# Swapping side chains in a minibinder against phosphotriesterase

The surface at issue lies on a phosphotriesterase from Actinomycetota, where loops, short stretches of strand and parts of several helices present a mix of nonpolar and charged groups. The binder is a 78-residue minibinder. All structures and binding effects here are computed predictions, not experimental findings.

Target sequence: MVDMFVRDIEEGIADTGIKAGILKCATDEPGVTPGVERVLRAVAQTHKRTGVPISTHTHAGLRRGLEQQKIFEEEGVDLSRVIIGHSGDSTDIGYLEELIAPGSYIGMDRFGIDAYLPFEDRVNTVAQMCERGHADKMVLSHDANCYFDALPEEMVEQIMPNWNYLHIHNDVIPALKERGVTDEQLHTMLVDNPRRIFERQGAYE

Starting binder: QRERFRNVVLTDPAGPGEYEHDIRIFDEDTGALLHMSSVISRKRSVQDHLERQFRKHGYELVSVRGSDRERRYLFREI

Folding the sequences together gives this model.
């Protein structure tokens, strides 16, 4: 598994001359099952060999991000190279601070999915984290559902009815500014943090 | 008057997987990351999808650059 992931990353990098993509993994409601653990450890080893950042899917309500970090730490991952994804589904400031304490970024990345957490709660949580000085550890983005050719074409429009590329600009940024988030903090979350994450490269050990 | 642009970067994972792509969408002027996800689709289907979605929001495709493994779509506000 690790050798396959490494080959996929290195071949792509060499062919295009670009920095590699991102490593993805998930820990959902069931938590770290034996299968999930094997994937997390393979992703950790691939990350160390390639320098490609890790972005995770997590169940925020069940605090699954902490379990991901534990596995990554055991494998020797620099947790500052990790984005704990879907963290914006939580309003638990204590949990979010636990995630960033070892250096990880948190993904406030489900704006537009009000069913999981209302827009106002997502914005209030980000604003509170900014007030507490954590802008340098948050990434803001709009979440889009996966698009598949395997789905009937009519379902693609139903699966992505709210895919709105302007939502961050038109709705999220003004709402954060109303709550005291500064232009500097917004620049950090929208520009500086993604740049740092994706431009930090290089294998380590 | 300054035109507004979106830069959409579609990146293959390394290796033989022709259907899985990393997609990132930036505000071209500020460099802000507005969207980040994975898509599982053929590249032609993804481009058609992006053109339809951006057109709904008042953007048109201006240029496509890059290689088979990384494509960059520049959209301009109409």
């Amino acid at each position: 598994m690790v050798d396959m992931f490494v080959r996929d990353i290195e071949e792509g990098i060499a062919d295009t001359g670009i920095k590699a993509g991102i490593l993805k993994c998930a820990t959902d409601e069931p938590g770290v099952t034996p299968g999930v653990e094997r994937v997390l450890r393979a992703v950790a080893q691939t990350h160390k060999r390639t320098g490609v950042p890790i972005s995770t899917h997590t169940h925020a309500g069940l605090r699954r991000g902490l379990e991901q970090q534990k596995i990554f730490e055991e494998e020797g991952v620099d947790l500052s190279r990790v984005i704990i994804g879907h963290s914006g589904d939580s309003t638990d400031i204590g949990y979010l601070e636990e995630l960033i304490a070892p250096g990880s970024y948190i993904g406030m990345d489900r704006f537009g999915i009000d069913a999981y957490l209302p827009f106002e709660d997502r914005v209030n949580t980000v604003a509170q984290m900014c007030e507490r000085g954590h802008a340098d550890k948050m990434v803001l983005s709009h979440d889009a559902n996966c698009y598949f050719d395997a789905l009937p074409e009519e379902m693609v429009e139903q699966i992505m009815p709210n895919w709105n590329y302007l939502h961050i600009h038109n709705d999220v940024i003004p709402a954060l500014k109303e709550r005291g988030v500064t232009d500097e903090q917004l620049h950090t979350m929208l520009v500086d943090n993604p740049r740092r994450i994706f431009e930090r490269q290089g294998a380590y050990e | 008057q300054r035109e507004r642009f979106r830069n959409v970067v579609l990146t293959d994972p390394a290796g033989p997987g022709e259907y899985e792509h990393d997609i990132r969408i930036f505000d071209e002027d500020t460099g802000a990351l507005l969207h980040m996800s994975s898509v599982i689709s053929r590249k032609r289907s993804v481009q058609d999808h992006l053109e339809r979605q951006f057109r709904k929001h008042g953007y048109e495709l201006v240029s496509v650059r890059g290689s088979d493994r990384e494509r960059r779509y520049l959209f301009r506000e109409i």

Each variant is made from the running best and compared with it. That role first belongs to the starting binder, which has no reliable predicted placement on the target.

## L33E+H57R

Problem: Binder loop residue L33 becomes glutamate, and H57 in helix 1 becomes arginine. Neither has a known partner. Does binding survive L33E+H57R intact?

Solution: No, it is predicted to weaken. The placement remains uncertain, so contacts cannot explain the result, and both swaps are dropped.

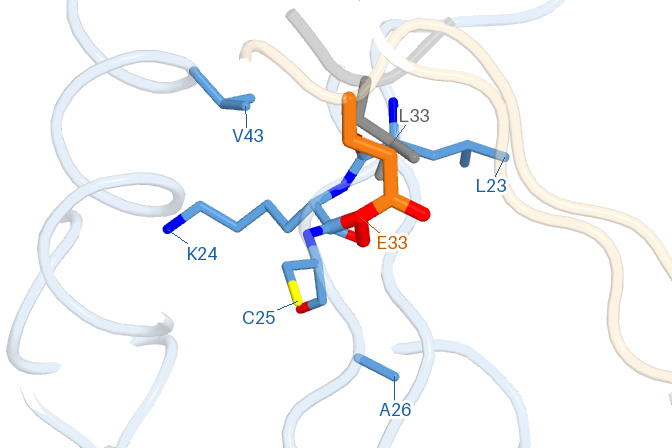
L33E is shown near target L23, K24, C25, A26 and V43, with the old binder laid onto the new pose, the old side chain gray, the new one orange and target residues blue. The close-ups each come from a single predicted structure, whose polar contacts are dashed; the discussion ignores those that don't recur across predictions.

## R6H+A32V

Problem: Binder R6 in strand 1 becomes histidine, and loop residue A32 becomes valine, again without known partners. Does R6H+A32V strengthen binding?

Solution: No, predicted binding gets weaker. With no dependable placement, neither the lost charge nor the added bulk can be singled out.

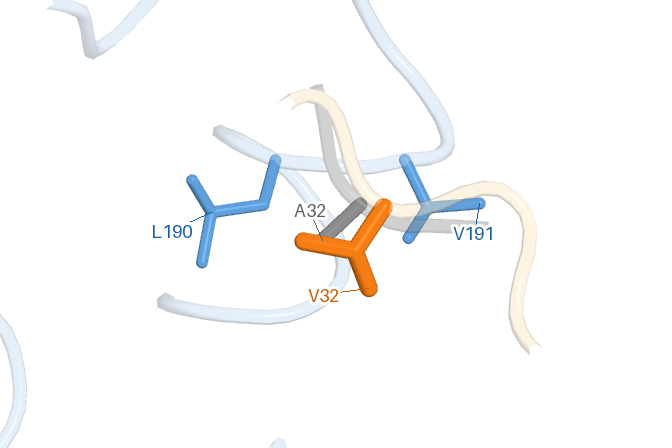
A32V is shown with target L190 and V191.

## V39F

Problem: Binder V39 in strand 3, with no assigned contact, becomes the larger, aromatic phenylalanine. Is V39F a help, a hindrance, or neither?

Solution: A hindrance, by prediction. The complex is still too uncertain to show why, and the starting binder remains the running best.

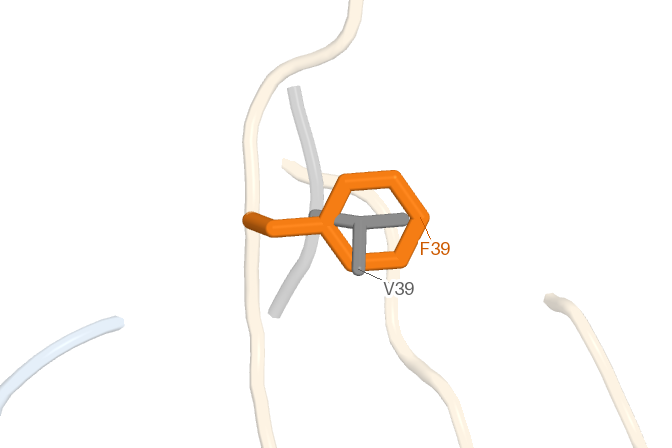
V39F is shown with the old binder laid onto the new pose and no target residue close enough to draw.

## H49N+R52V

Problem: In binder helix 1, H49 becomes asparagine and R52 becomes valine. Neither old residue has an established partner. What is the call on H49N+R52V: keep, cut, or indifferent?

Solution: Keep; predicted binding improves greatly, and the binder takes up a well-defined position. Its N49 hydrogen-bonds to target Y165, while V52 just grazes target E153. The compact amide may suit the tyrosine, and removing a long arginine may let the helix settle, but neither swap is tested alone. Both enter the running best.

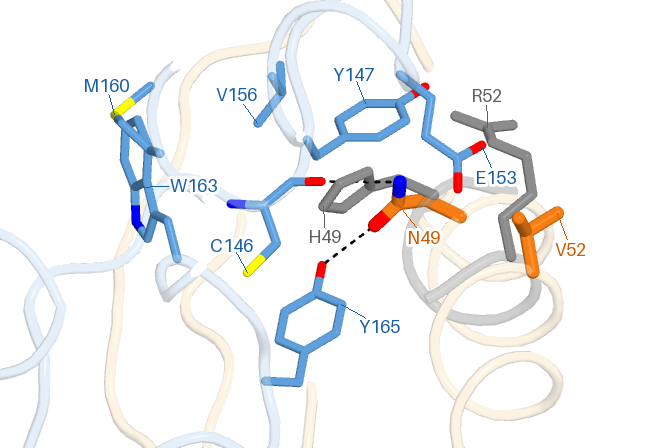
H49N+R52V is shown with target residues including C146, Y147, E153 and Y165.

## K43L

Problem: Binder loop residue K43, which makes no lasting target contact, becomes leucine. Would you expect K43L to help the binder engage?

Solution: No, it should hinder engagement severely, and the placement becomes unreliable. No lost contact explains this, though the loop may need a charged, water-friendly side chain here.

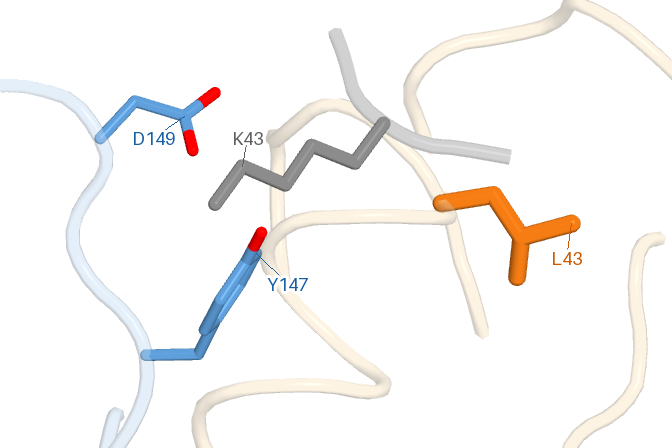
K43L is overlaid on the earlier pose beside target Y147 and D149.

## E3K+K43M

Problem: Binder loop residue E3, which hydrogen-bonds to target H169, becomes lysine, and the unpartnered K43 becomes methionine. Does binding survive E3K+K43M intact?

Solution: No, modelled binding weakens sharply, leaving no trustworthy placement. Lysine cannot accept a hydrogen bond as glutamate's side chain can, and position 43 again loses its charge. Either could be responsible.

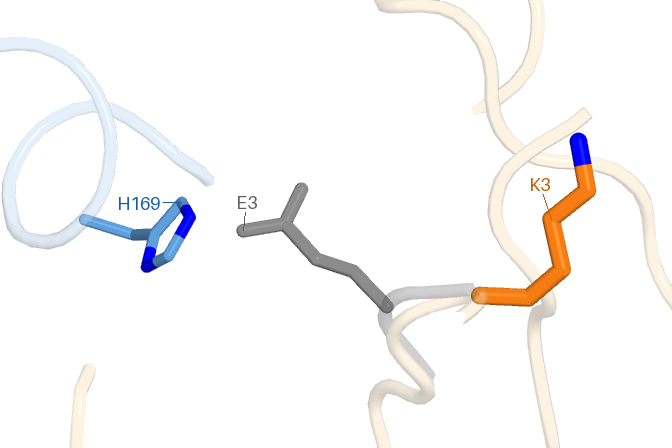
E3K is shown with target H169.

## E3L+L33I

Problem: Binder E3, the partner of target H169, becomes leucine. Binder L33, which makes a backbone hydrogen bond with target L190 and rests against P194, becomes isoleucine. Does E3L+L33I strengthen binding?

Solution: No, predicted binding gets much weaker, and the binder's position is unresolved. Leucine lacks glutamate's polar tip, while isoleucine branches close to the backbone and may disturb the loop. Their effects cannot be separated.

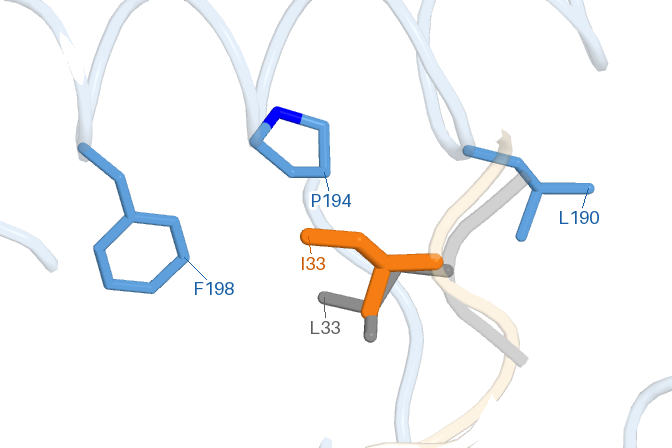
L33I is overlaid on the earlier pose near target L190, P194 and F198.

## R42K+N49M

Problem: Binder loop residue R42, joined to target D149 by a backbone hydrogen bond, becomes lysine. Binder N49, bonded to target Y165, becomes methionine. Is R42K+N49M a help, a hindrance, or neither?

Solution: A major hindrance in the prediction, with no secure placement left. Lysine preserves the charge, so losing the N49 amide seems the likelier cause, although the pair does not establish that.

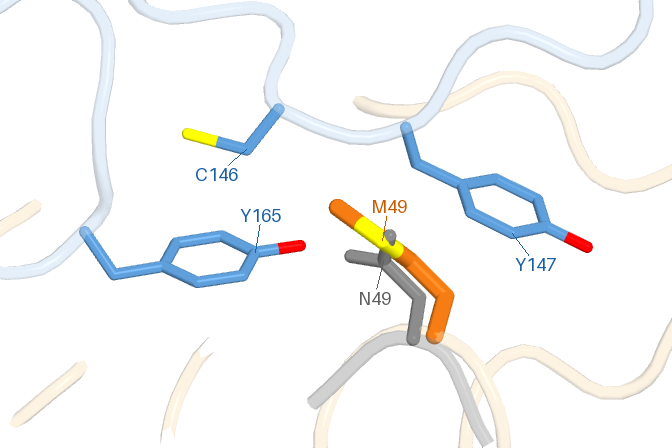
N49M is overlaid on the earlier pose near target C146, Y147 and Y165.

## E70Q

Problem: Binder E70 in strand 5 has no consistent target contact and becomes glutamine, similar in shape but uncharged. What is the call on E70Q: keep, cut, or indifferent?

Solution: Keep; computed binding improves. Q70 lies against target I18, and elsewhere binder I40 gains contact with target Y147. A neutral amide is probably easier to place beside a nonpolar side chain than a carboxylate, which holds water tightly. E70Q joins H49N+R52V in the running best.

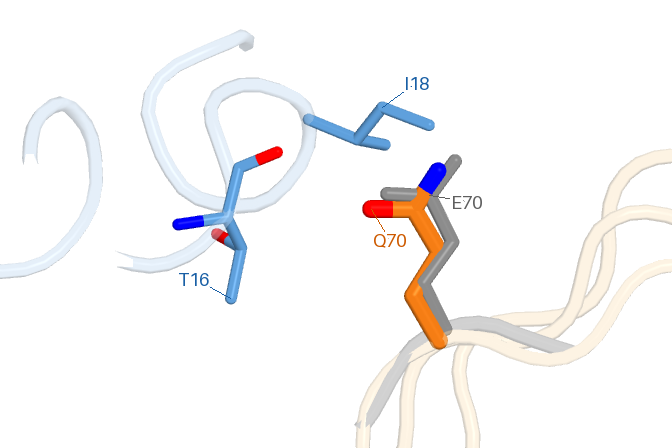
E70Q is shown with target T16 and I18.

## Q53H

Problem: Binder Q53 in helix 1 hydrogen-bonds to target E153 and leans on Y165. Would you expect histidine here to help the binder engage?

Solution: No, it should hinder engagement greatly. H53 only brushes Y165 and loses the E153 bond. Binder E3, I23 and S41 also lose their respective contacts with target H169, Y165 and D149. Binder D22 gains a salt bridge to target K24, and binder R24 meets target F198, but these apparently do not compensate. The ring probably cannot match glutamine's flexible reach.

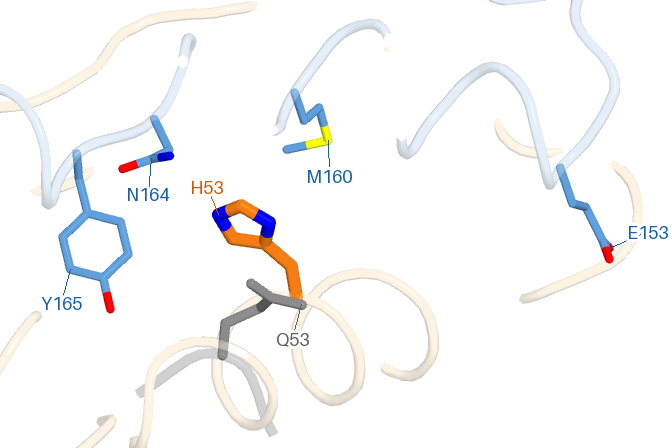
Q53H is shown with target E153, M160, N164 and Y165.

## L10M+D12F

Problem: In binder strand 1, L10 has no regular partner and becomes methionine, while D12 lightly touches target K19 and becomes phenylalanine. Does binding survive L10M+D12F intact?

Solution: No, it is predicted to weaken greatly, and the placement is no longer clear. Such sparse contacts explain little, though removing a negative charge near K19 may contribute.

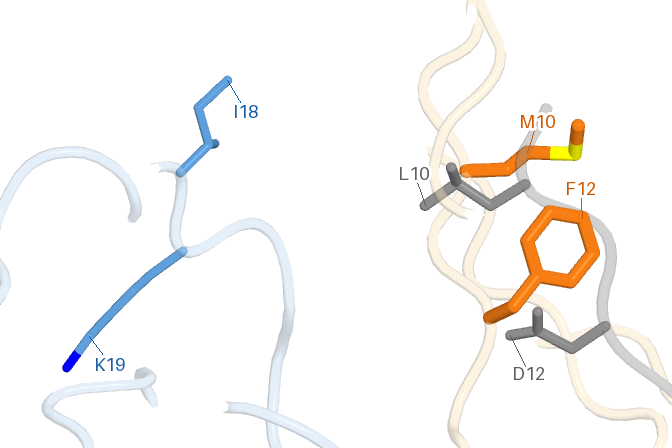
L10M+D12F is shown with target I18 and K19.

## Q53A

Problem: Binder Q53, which spans target E153 and Y165, is trimmed to alanine. Does Q53A strengthen binding?

Solution: No, modelled binding gets far weaker. A53 scarcely reaches Y165, the E153 bond disappears, and the binder shifts. Its A32 meets target L190, but its E3 and L34 leave target H169, and its I23 leaves Y165. As with histidine, the likely cause is losing a side chain that serves both partners.

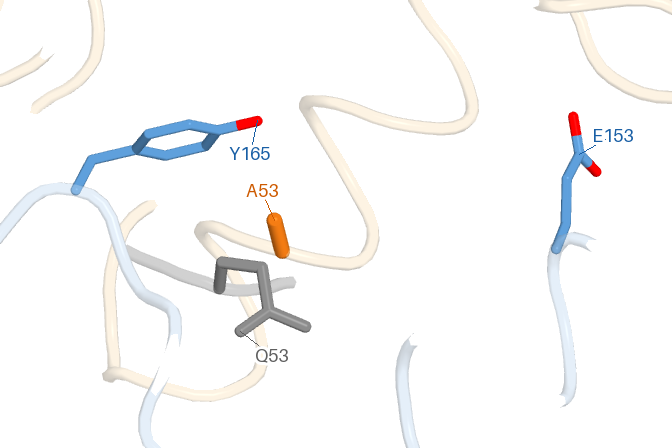
Q53A is shown with target E153 and Y165.

## S38F

Problem: Binder S38 in strand 3 bonds backbone to backbone with target A144, and becomes phenylalanine. Is S38F a help, a hindrance, or neither?

Solution: A large predicted hindrance, and the binder cannot be placed reliably. Backbone bonds need the strands to approach closely, which a bulky ring may prevent.

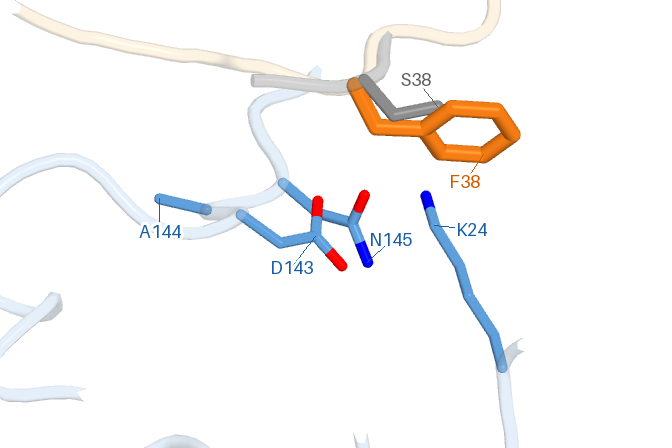
S38F is overlaid on the earlier pose near target K24, D143, A144 and N145.

## F54A

Problem: Binder F54 in helix 1 nestles against target Y165 and L166, and becomes alanine. What is the call on F54A: keep, cut, or indifferent?

Solution: Cut; predicted binding worsens steeply, with no clear placement. A methyl group probably cannot cover the nonpolar surface that the ring does, and the binder's own core may suffer too.

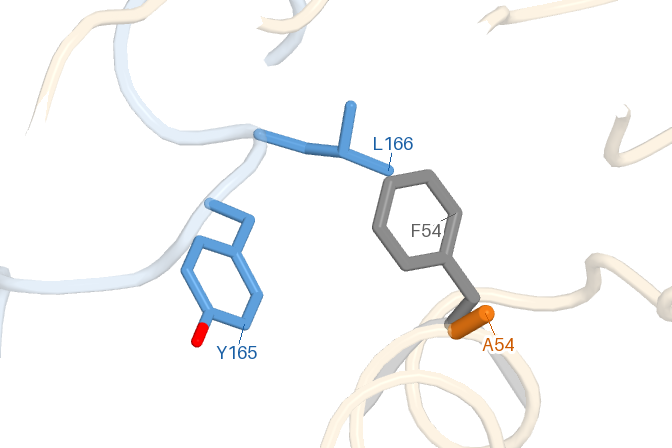
F54A is overlaid on the earlier pose beside target Y165 and L166.

## I23A+L33V

Problem: Binder I23 in strand 2 touches target Y165 and becomes alanine. Binder L33, beside target L190 and P194, becomes valine. Would you expect I23A+L33V to help engagement?

Solution: No, it should hinder it badly. V33 keeps leucine's contacts, but A23 loses Y165 and the binder shifts. Its R24, A32 and M36 meet target F198, L190 and S141 respectively, while its E3 and L34 leave target H169 and its I40 leaves Y147. Thinner packing around Y165 is a plausible cause, though L33V may share the blame.

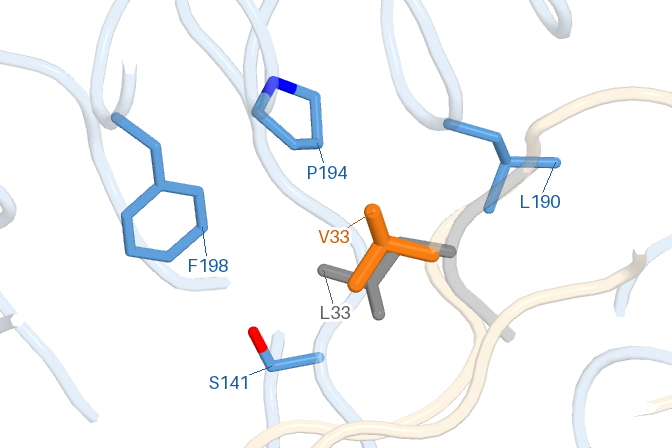
L33V is shown with target S141, L190, P194 and F198.

## L50Y

Problem: Binder L50 in helix 1 presses against target Y165 and becomes tyrosine. Does binding survive L50Y intact?

Solution: No, computed binding weakens greatly. Y50 still touches Y165 and binder L34 gains target I168, but binder I23 and I40 lose target Y165 and Y147 respectively. The larger ring may crowd its neighbors out of place.

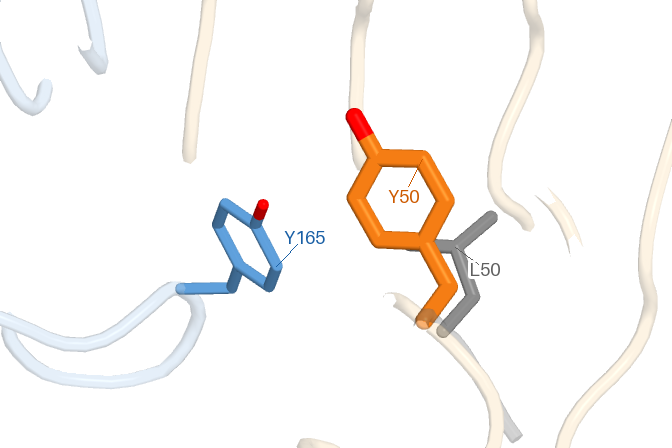
L50Y is shown with target Y165.

## L33N

Problem: Binder L33, with its backbone bond to target L190 and its contact with P194, becomes the polar asparagine. Does L33N strengthen binding?

Solution: No, predicted binding gets much weaker. N33 retains those interactions, and binder L10 even gains target I13, so the contacts alone do not explain the drop. An amide may simply suit this nonpolar patch less well than leucine.

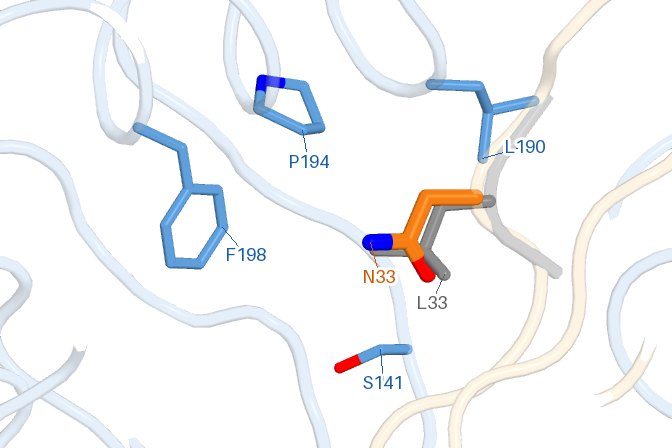
L33N is shown with target S141, L190, P194 and F198.

## S38Q+R69S

Problem: Binder S38, paired through its backbone with target A144, becomes glutamine. Binder loop residue R69, salt-bridged to target D15, becomes serine. Is S38Q+R69S a help, a hindrance, or neither?

Solution: A severe hindrance, by prediction, and the placement becomes uncertain. Serine cannot form the salt bridge, and glutamine may crowd the strand pairing, as proposed for phenylalanine. Either or both could matter.

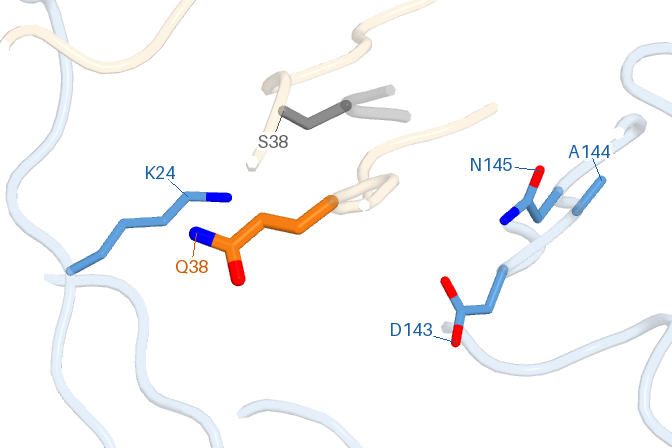
S38Q is shown with target K24, D143, A144 and N145.

## What this target wants from a binder

The best design overall carries H49N+R52V+E70Q. It has a confidently modelled interface and is predicted to bind far better than the start.

Final binder: QRERFRNVVLTDPAGPGEYEHDIRIFDEDTGALLHMSSVISRKRSVQDNLEVQFRKHGYELVSVRGSDRQRRYLFREI

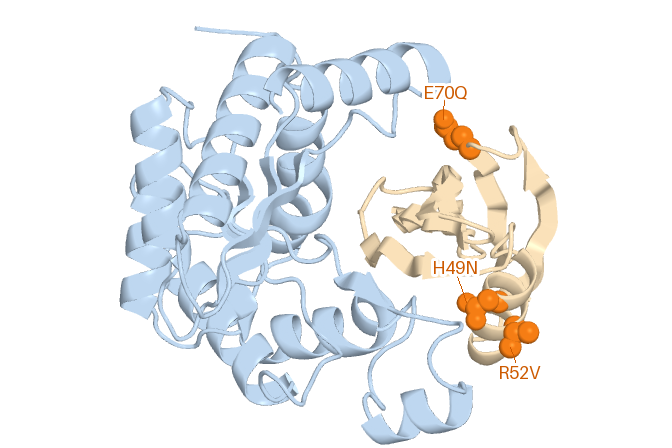
The whole final complex is shown with the target pale blue, the binder pale orange and the side chains that differ from the start as orange spheres.

The predictions favor a snug, largely nonpolar cradle around target Y165 and L166. Binder I23, I25, H35, L50 and F54 surround Y165, while F5, F54, H57 and Y59 cover L166. Size appears to matter in both directions: position 54 favors phenylalanine over alanine, but position 50 favors leucine over tyrosine. Amides complete the cradle, with binder N49 bonding to target Y165 and Q53 to target E153. Single swaps support Q53, whereas N49 is only ever changed alongside another residue.

They also favor close backbone contact, with a small serine at binder 38 opposite target A144 and a nonpolar leucine at 33 beside target L190 and P194. Near target I18, neutral glutamine at binder 70 is preferred to glutamate. Polar links round out the modelled interface, though none is tested alone: binder E3 to target H169, S41 and R42 to target D149, K56 to target E153 and E157, and R69 to target D15.

The predictions argue against adding bulk at binder 38 or 50, shrinking 54, replacing the glutamine at 53, making 33 polar, or making 43 nonpolar, even though K43 has no steady partner. New contacts elsewhere do not rescue the variants that loosen the packing around target Y165.